# Mutating a minibinder against ribosomal protein uS8

The target was the bacterial small ribosomal subunit protein uS8.

Target sequence: MENSIIDLVIRIKNGYMAKKEIIESPHSKYKEAILKKLMNLKFIESYSVKGKIKKNIIINLSYEEGNPAITDVKIFSKPGMRLYISYKNLKPVLSGFGYSVLSTSKGIMTDREAKKAKLGGELLFSFW

Starting minibinder sequence: MERVKQAIKKALFVIGGVGNPAREELLDKFAEAARLVEQGRFKEAIRVVEEMMRIFAKVTDSKRPKDVMEELLREVKKAQ

Predicted starting complex, target first:
Amino acid sequence: MENSIIDLVIRIKNGYMAKKEIIESPHSKYKEAILKKLMNLKFIESYSVKGKIKKNIIINLSYEEGNPAITDVKIFSKPGMRLYISYKNLKPVLSGFGYSVLSTSKGIMTDREAKKAKLGGELLFSFW
Amino acid sequence: MERVKQAIKKALFVIGGVGNPAREELLDKFAEAARLVEQGRFKEAIRVVEEMMRIFAKVTDSKRPKDVMEELLREVKKAQ
């Protein structure tokens, strides 16, 4: 997983810990793919892209009754220590209360999607 | 079952406030309890929730984790 993606994940964690409503990250298509998954699972409220040449992603964090949608994250894959996993070895995160995010030959997937598609890949991070 | 799921979500929030190694132990037991509830093994889930309460008592004097875990225990017993 690239350092810029690790930075995005950490910014989201820190944003929730500081109870921020909005955070920012420099734009990339890879970050959009990850944020789309988080938004669809309701772990962020929304995101938007601002700027013309140097684009930023504006991320609206999601809270339910004052509680952050993401409590914690665990990073697995790093530039010097990439972690690949077969779909057969994927296990539910906290019995289904969390998710893992993988980079597969068919794009960014959750552990549930990767298991259903019978695709392994690079295990990026888990969150709950 | 919806009330049990909500109580389970609240447990995650209070676990997040605990330092390691107790936090990881509590997360492991949380996953076990959630699996047991889904399987309908409520007596076993109750035992695991009670273990979690004992771990919390060792590492914090805070009232909120106690209240959250007592609510979870009540909801699991109701689902029995």

All structures here, and all verdicts on whether binding rose, fell or held, were computed rather than measured.

1. The first mutation was L27->A, in the binder's second helix, where the leucine rested against target residues L94 and W128. With alanine in place, predicted binding fell, and the starting design remained the incumbent. The variant could not be placed on the target with confidence. Alanine keeps only a methyl group, so the likely cost was the loss of hydrophobic contact with a patch that it was too short to reach.

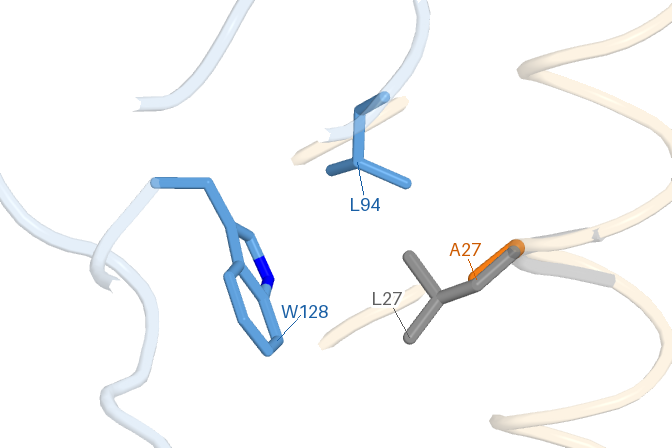
L27->A laid onto the earlier design's pose, with the old side chain in gray, the new one in orange and target residues L94 and W128 in blue. The close-ups each come from a single predicted structure, whose polar contacts are dashed; the text goes by what most predictions agree on, which may be fewer bonds.

2. L12->K changed a leucine in the binder's first helix that only grazed the target's T71, L94, F97 and W128. The resulting design was predicted to be a looser binder than the incumbent and was set aside. No reliable binding geometry emerged. Light as its contacts were, the leucine faced mostly nonpolar groups, and a lysine there would probably have to shed water without finding a partner for its charge.

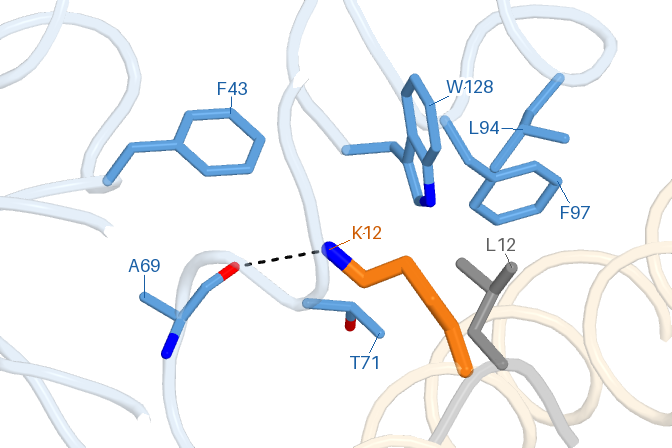
L12->K among target residues F43, A69, T71, L94, F97 and W128.

3. L12->I + R64->T paired a subtler change at the same leucine with one in the binder's fourth helix, where the arginine brushed the target's N67. This variant was modelled as binding less tightly than the incumbent, and neither mutation was kept. Its position on the target was uncertain. Isoleucine and threonine both branch next to the backbone and tend to suit helices less well than the residues they replaced, but either mutation could have been responsible.

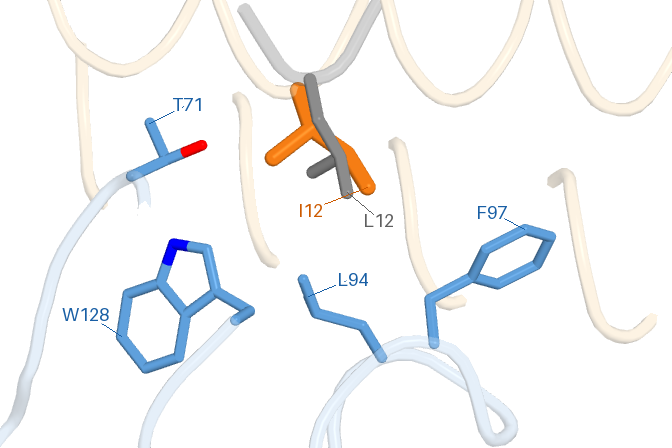
L12->I with target residues T71, L94, F97 and W128.

4. Q6->M replaced a first-helix glutamine that made only glancing contact with the target's E64. Introducing methionine gave no real shift in predicted binding, so the incumbent stayed. The new side chain skimmed E64 much as the old one had. Trading a polar amide for a nonpolar chain to so little effect suggested that position 6 contributed little in this design.

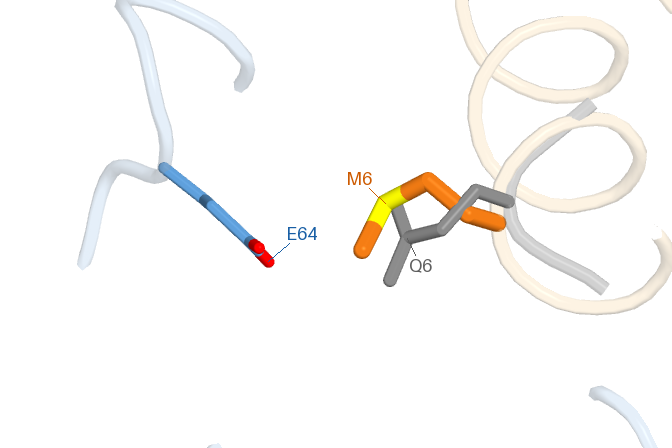
Q6->M beside target residue E64.

5. A31->N altered a second-helix alanine that sat against the target's L94 and made a hydrogen bond through its own backbone to the target's S95. In this variant, the computed association was weaker than in the incumbent, and alanine was retained. There was no trustworthy model of the complex to inspect. A backbone hydrogen bond means the helix passes very close to the target, which plausibly left too little room for a larger, polar side chain.

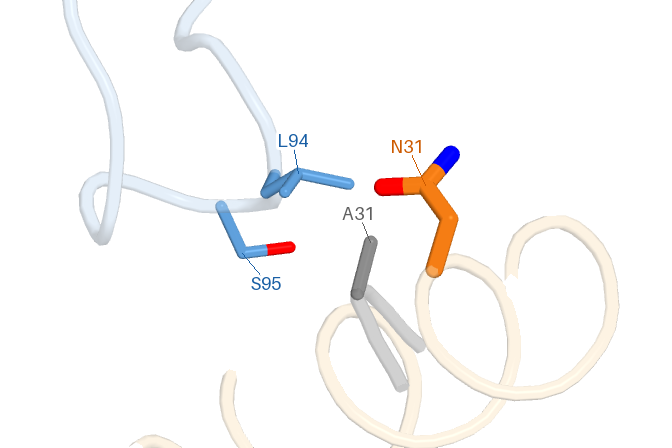
A31->N with target residues L94 and S95.

6. K10->R + E38->Q changed a first-helix lysine with no consistent target contact and a second-helix glutamate that just reached the target's S95. With both in place, predicted binding rose, and this design became the incumbent. R10 formed a salt bridge with the target's E65, and Q38 hydrogen-bonded to the backbone of S95. The binder's Q6 also gained a hydrogen bond to the target's N67. Arginine reaches a little farther than lysine, and glutamine can donate a hydrogen bond where a charged glutamate cannot. Either could explain the gain, since neither was tested alone.

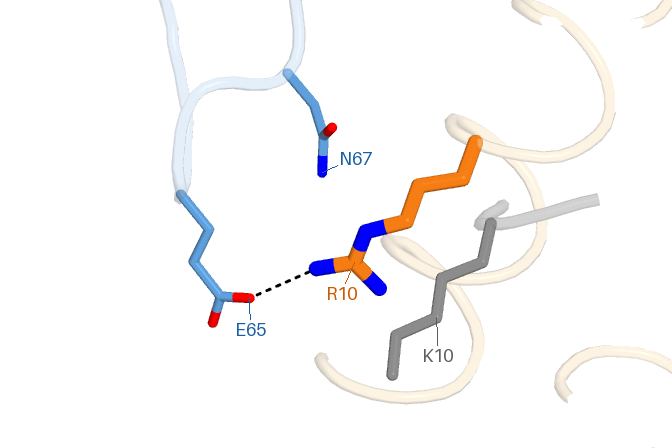
K10->R with target residues E65 and N67.

7. I8->L rearranged a first-helix side chain that leaned on the target's F97. The result was predicted to be a tighter binder than the incumbent and took its place. L8 still lay against F97. Nearby, the binder's K9 settled against F97 and its F13 against the target's N67, contacts also seen in the starting design, while the hydrogen bond from Q6 to N67 disappeared. Leucine branches farther from the backbone than isoleucine, which may have let this stretch of helix sit more comfortably on the target.

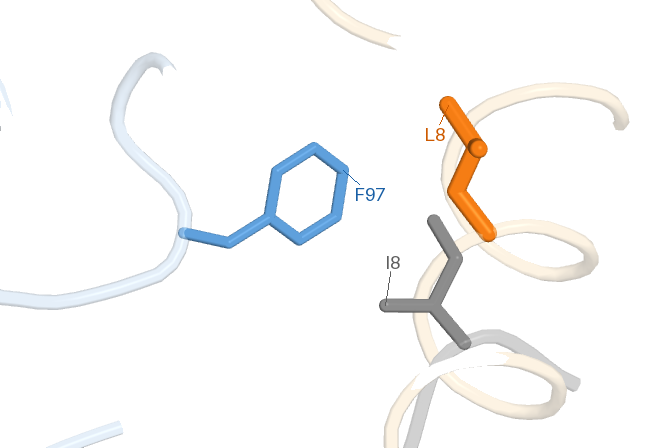
I8->L next to target residue F97.

8. L12->Y put an aromatic ring in place of a binder leucine that by now nestled against the target's L94 and W128. The variant was computed to bind far less tightly than the incumbent and was dropped. It had no dependable bound arrangement. Tyrosine is bulkier and stiffer than leucine and ends in a polar hydroxyl, so it probably did not fit. Together with the earlier lysine and isoleucine designs, this pointed to a site selective for both shape and nonpolar character.

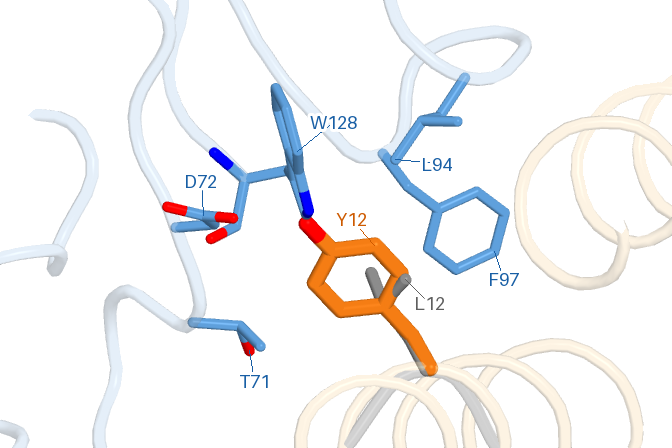
L12->Y laid onto the earlier design's pose, with target residues T71, D72, L94, F97 and W128.

9. K9->F replaced a first-helix lysine that lay along the target's F97. Introducing phenylalanine brought a steep decline in predicted binding, and the incumbent held. The new ring also touched F97, so the contacts did not explain the loss. One possibility was that lysine's flexibility or its positive charge mattered, given the target's acidic E64 and E65 near this helix.

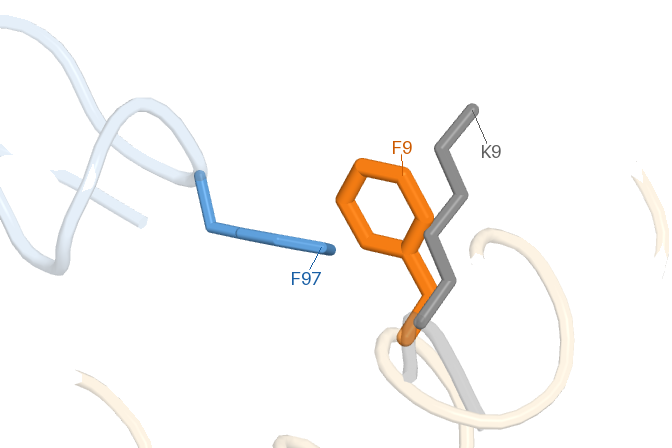
K9->F next to target residue F97.

10. R35->E reversed the charge of a second-helix residue that had only marginal contact with the target's S95. In this variant, modelled binding was weaker than in the incumbent, so arginine stayed. E35 was just as peripheral, but the binder's Q38, about a helical turn away, lost its hydrogen bond to the backbone of S95. The charge reversal may have acted indirectly, by unsettling that neighbor.

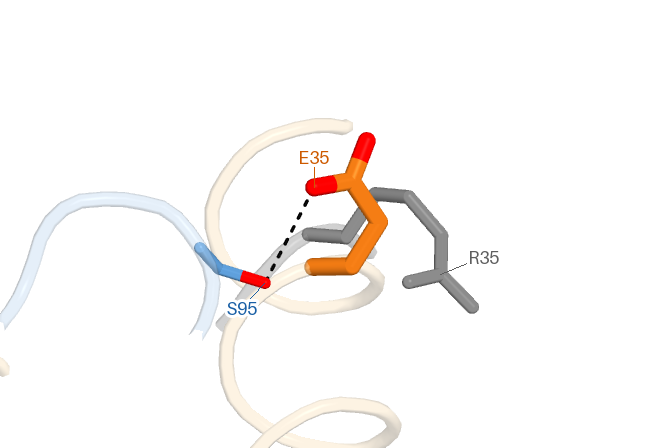
R35->E beside target residue S95.

11. L27->I swapped the second-helix leucine touching the target's L94 and W128 for its isomer. With isoleucine in place, predicted binding fell sharply, and the mutation was discarded. I27 still met W128 but no longer L94, and the binder's Q38 again lost its hydrogen bond to the target's S95. Since alanine had also fared worse, the position seemed to need leucine's particular reach to span both target residues. Equal size and similar hydrophobicity were not enough.

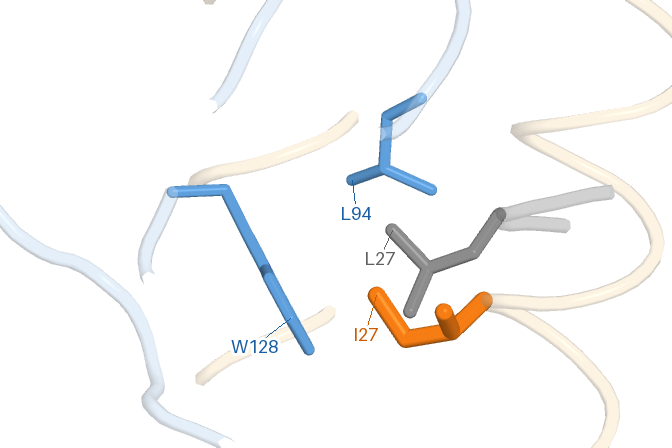
L27->I with target residues L94 and W128.

12. L8->F enlarged the first-helix leucine that rested on the target's F97. The resulting design was predicted to hold the target more tightly and became the incumbent. F8 kept the same partner, and no contacts changed elsewhere. A broad aromatic ring probably covered F97 better than either isoleucine or leucine had. Phenylalanine had been costly at neighboring position 9, so merely being close to F97 did not account for its benefit.

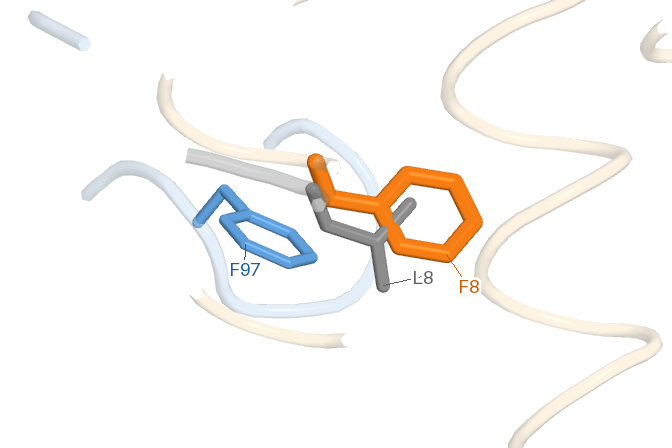
L8->F next to target residue F97.

13. F13->W enlarged a first-helix ring that pressed against the target's N67 and P68. This variant was modelled as binding more tightly than the incumbent and was carried forward. W13 lay across the target's E64, E65 and N67, leaving P68, while the binder's K9 gave up the target's F97 for a salt bridge with E64. Polar side chains have carbon stems that a large ring can cover, so the gain may have come from that wider coverage, from the new charge pair, or from both.

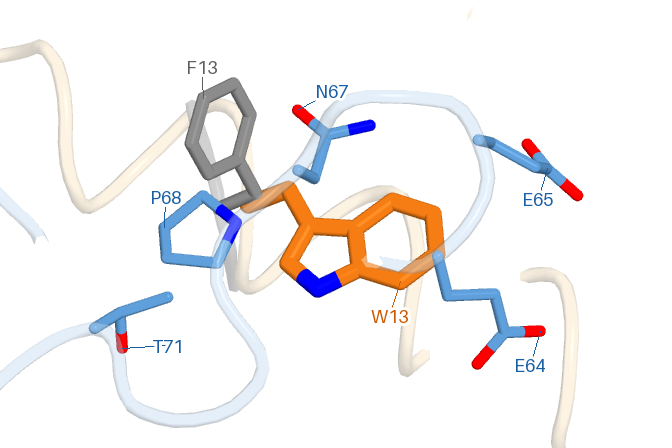
F13->W among target residues E64, E65, N67, P68 and T71.

14. F30->M removed a second-helix ring that contacted the target's L94 and F97. Introducing methionine produced a large drop in computed binding, leaving the incumbent unchanged. M30 reached both of the same residues, but the binder's L12 lost its contact with L94. The thinner, more flexible side chain probably filled the space less well and gave less support to the surrounding hydrophobic cluster.

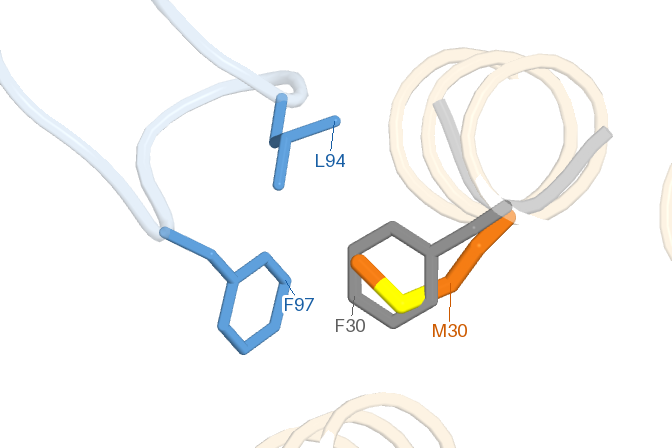
F30->M with target residues L94 and F97.

15. K9->Y + L12->Y replaced both the binder lysine paired with the target's E64 and the leucine seated on the target's L94 and W128. In this variant, the predicted association was far weaker than in the incumbent, and both mutations were rejected. No convincing placement on the target was found. Tyrosine at position 12 had already been very costly alone and may have been enough again. Removing lysine's charge could have added to the damage, but its share could not be separated.

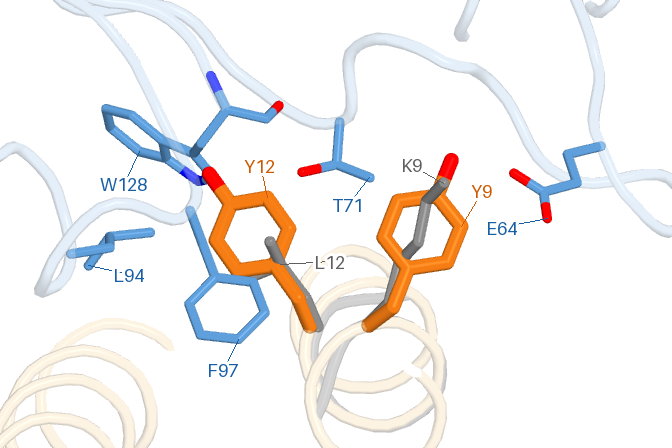
K9->Y + L12->Y laid onto the earlier design's pose, with target residues E64, T71, L94, F97 and W128.

16. F30->Y added a hydroxyl to the second-helix ring lying against the target's L94 and F97. With tyrosine in place, predicted binding fell a long way, and the incumbent stood. Y30 kept both partners, and the binder's R23 even gained a salt bridge with the target's D72, so the contacts offered no explanation. The hydroxyl may have been buried without a hydrogen-bonding partner. Taken with the methionine result, this suggested a need for a ring that was wholly nonpolar.

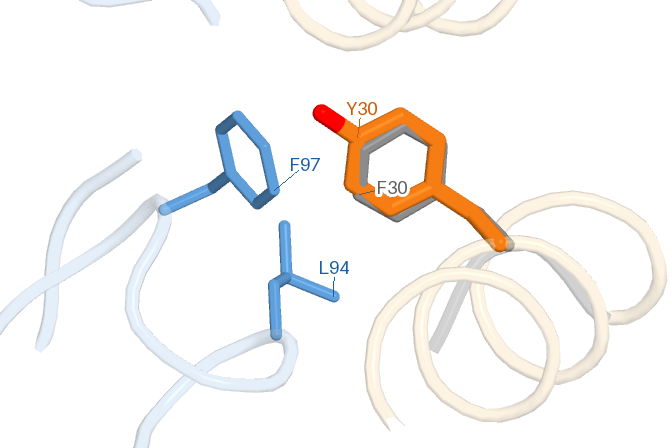
F30->Y with target residues L94 and F97.

The best overall was design 13, which was predicted to bind far better than the starting minibinder. It differed from the start by I8->F + K10->R + F13->W + E38->Q, and its interface was modelled with confidence.

Final sequence: MERVKQAFKRALWVIGGVGNPAREELLDKFAEAARLVQQGRFKEAIRVVEEMMRIFAKVTDSKRPKDVMEELLREVKKAQ

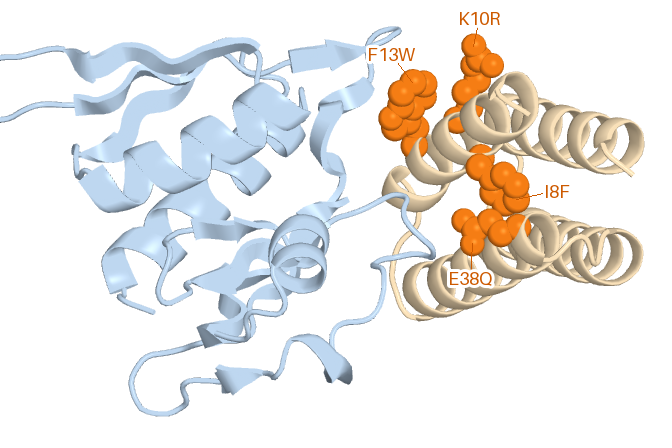
The whole final complex, with the target in pale blue, the binder in pale orange and the side chains that differ from the start as orange spheres.

On this target, the predictions favored a closely fitted hydrophobic cluster over L94, F97 and W128. On the binder, that meant phenylalanine at position 8 against F97, leucines at 12 and 27 spanning L94 and W128, and phenylalanine at 30 touching L94 and F97. A small alanine suited the close approach at 31. The binder's A34 also met the target's F97, though it was never varied.

Around that cluster, the predictions favored tryptophan at binder position 13 over the target's E64, E65 and N67, with positive side chains at 9 and 10 pairing with those glutamates. Glutamine at 38 supplied a hydrogen bond to the backbone of the target's S95, although its benefit was only assessed together with arginine at 10. The binder's Q6 hydrogen-bonded to the target's E64 in the final model, but had been replaceable by methionine in the starting design.

The changes to avoid, by these predictions, were an aromatic residue at binder position 9, charge or extra bulk at 12, shortening or rebranching at 27, a flexible chain or a hydroxyl at 30, a larger polar residue at 31 and a negative charge at 35. Larger rings improved modelled binding at 8 and 13, whereas at 27 and 30 even conservative substitutions cost a great deal.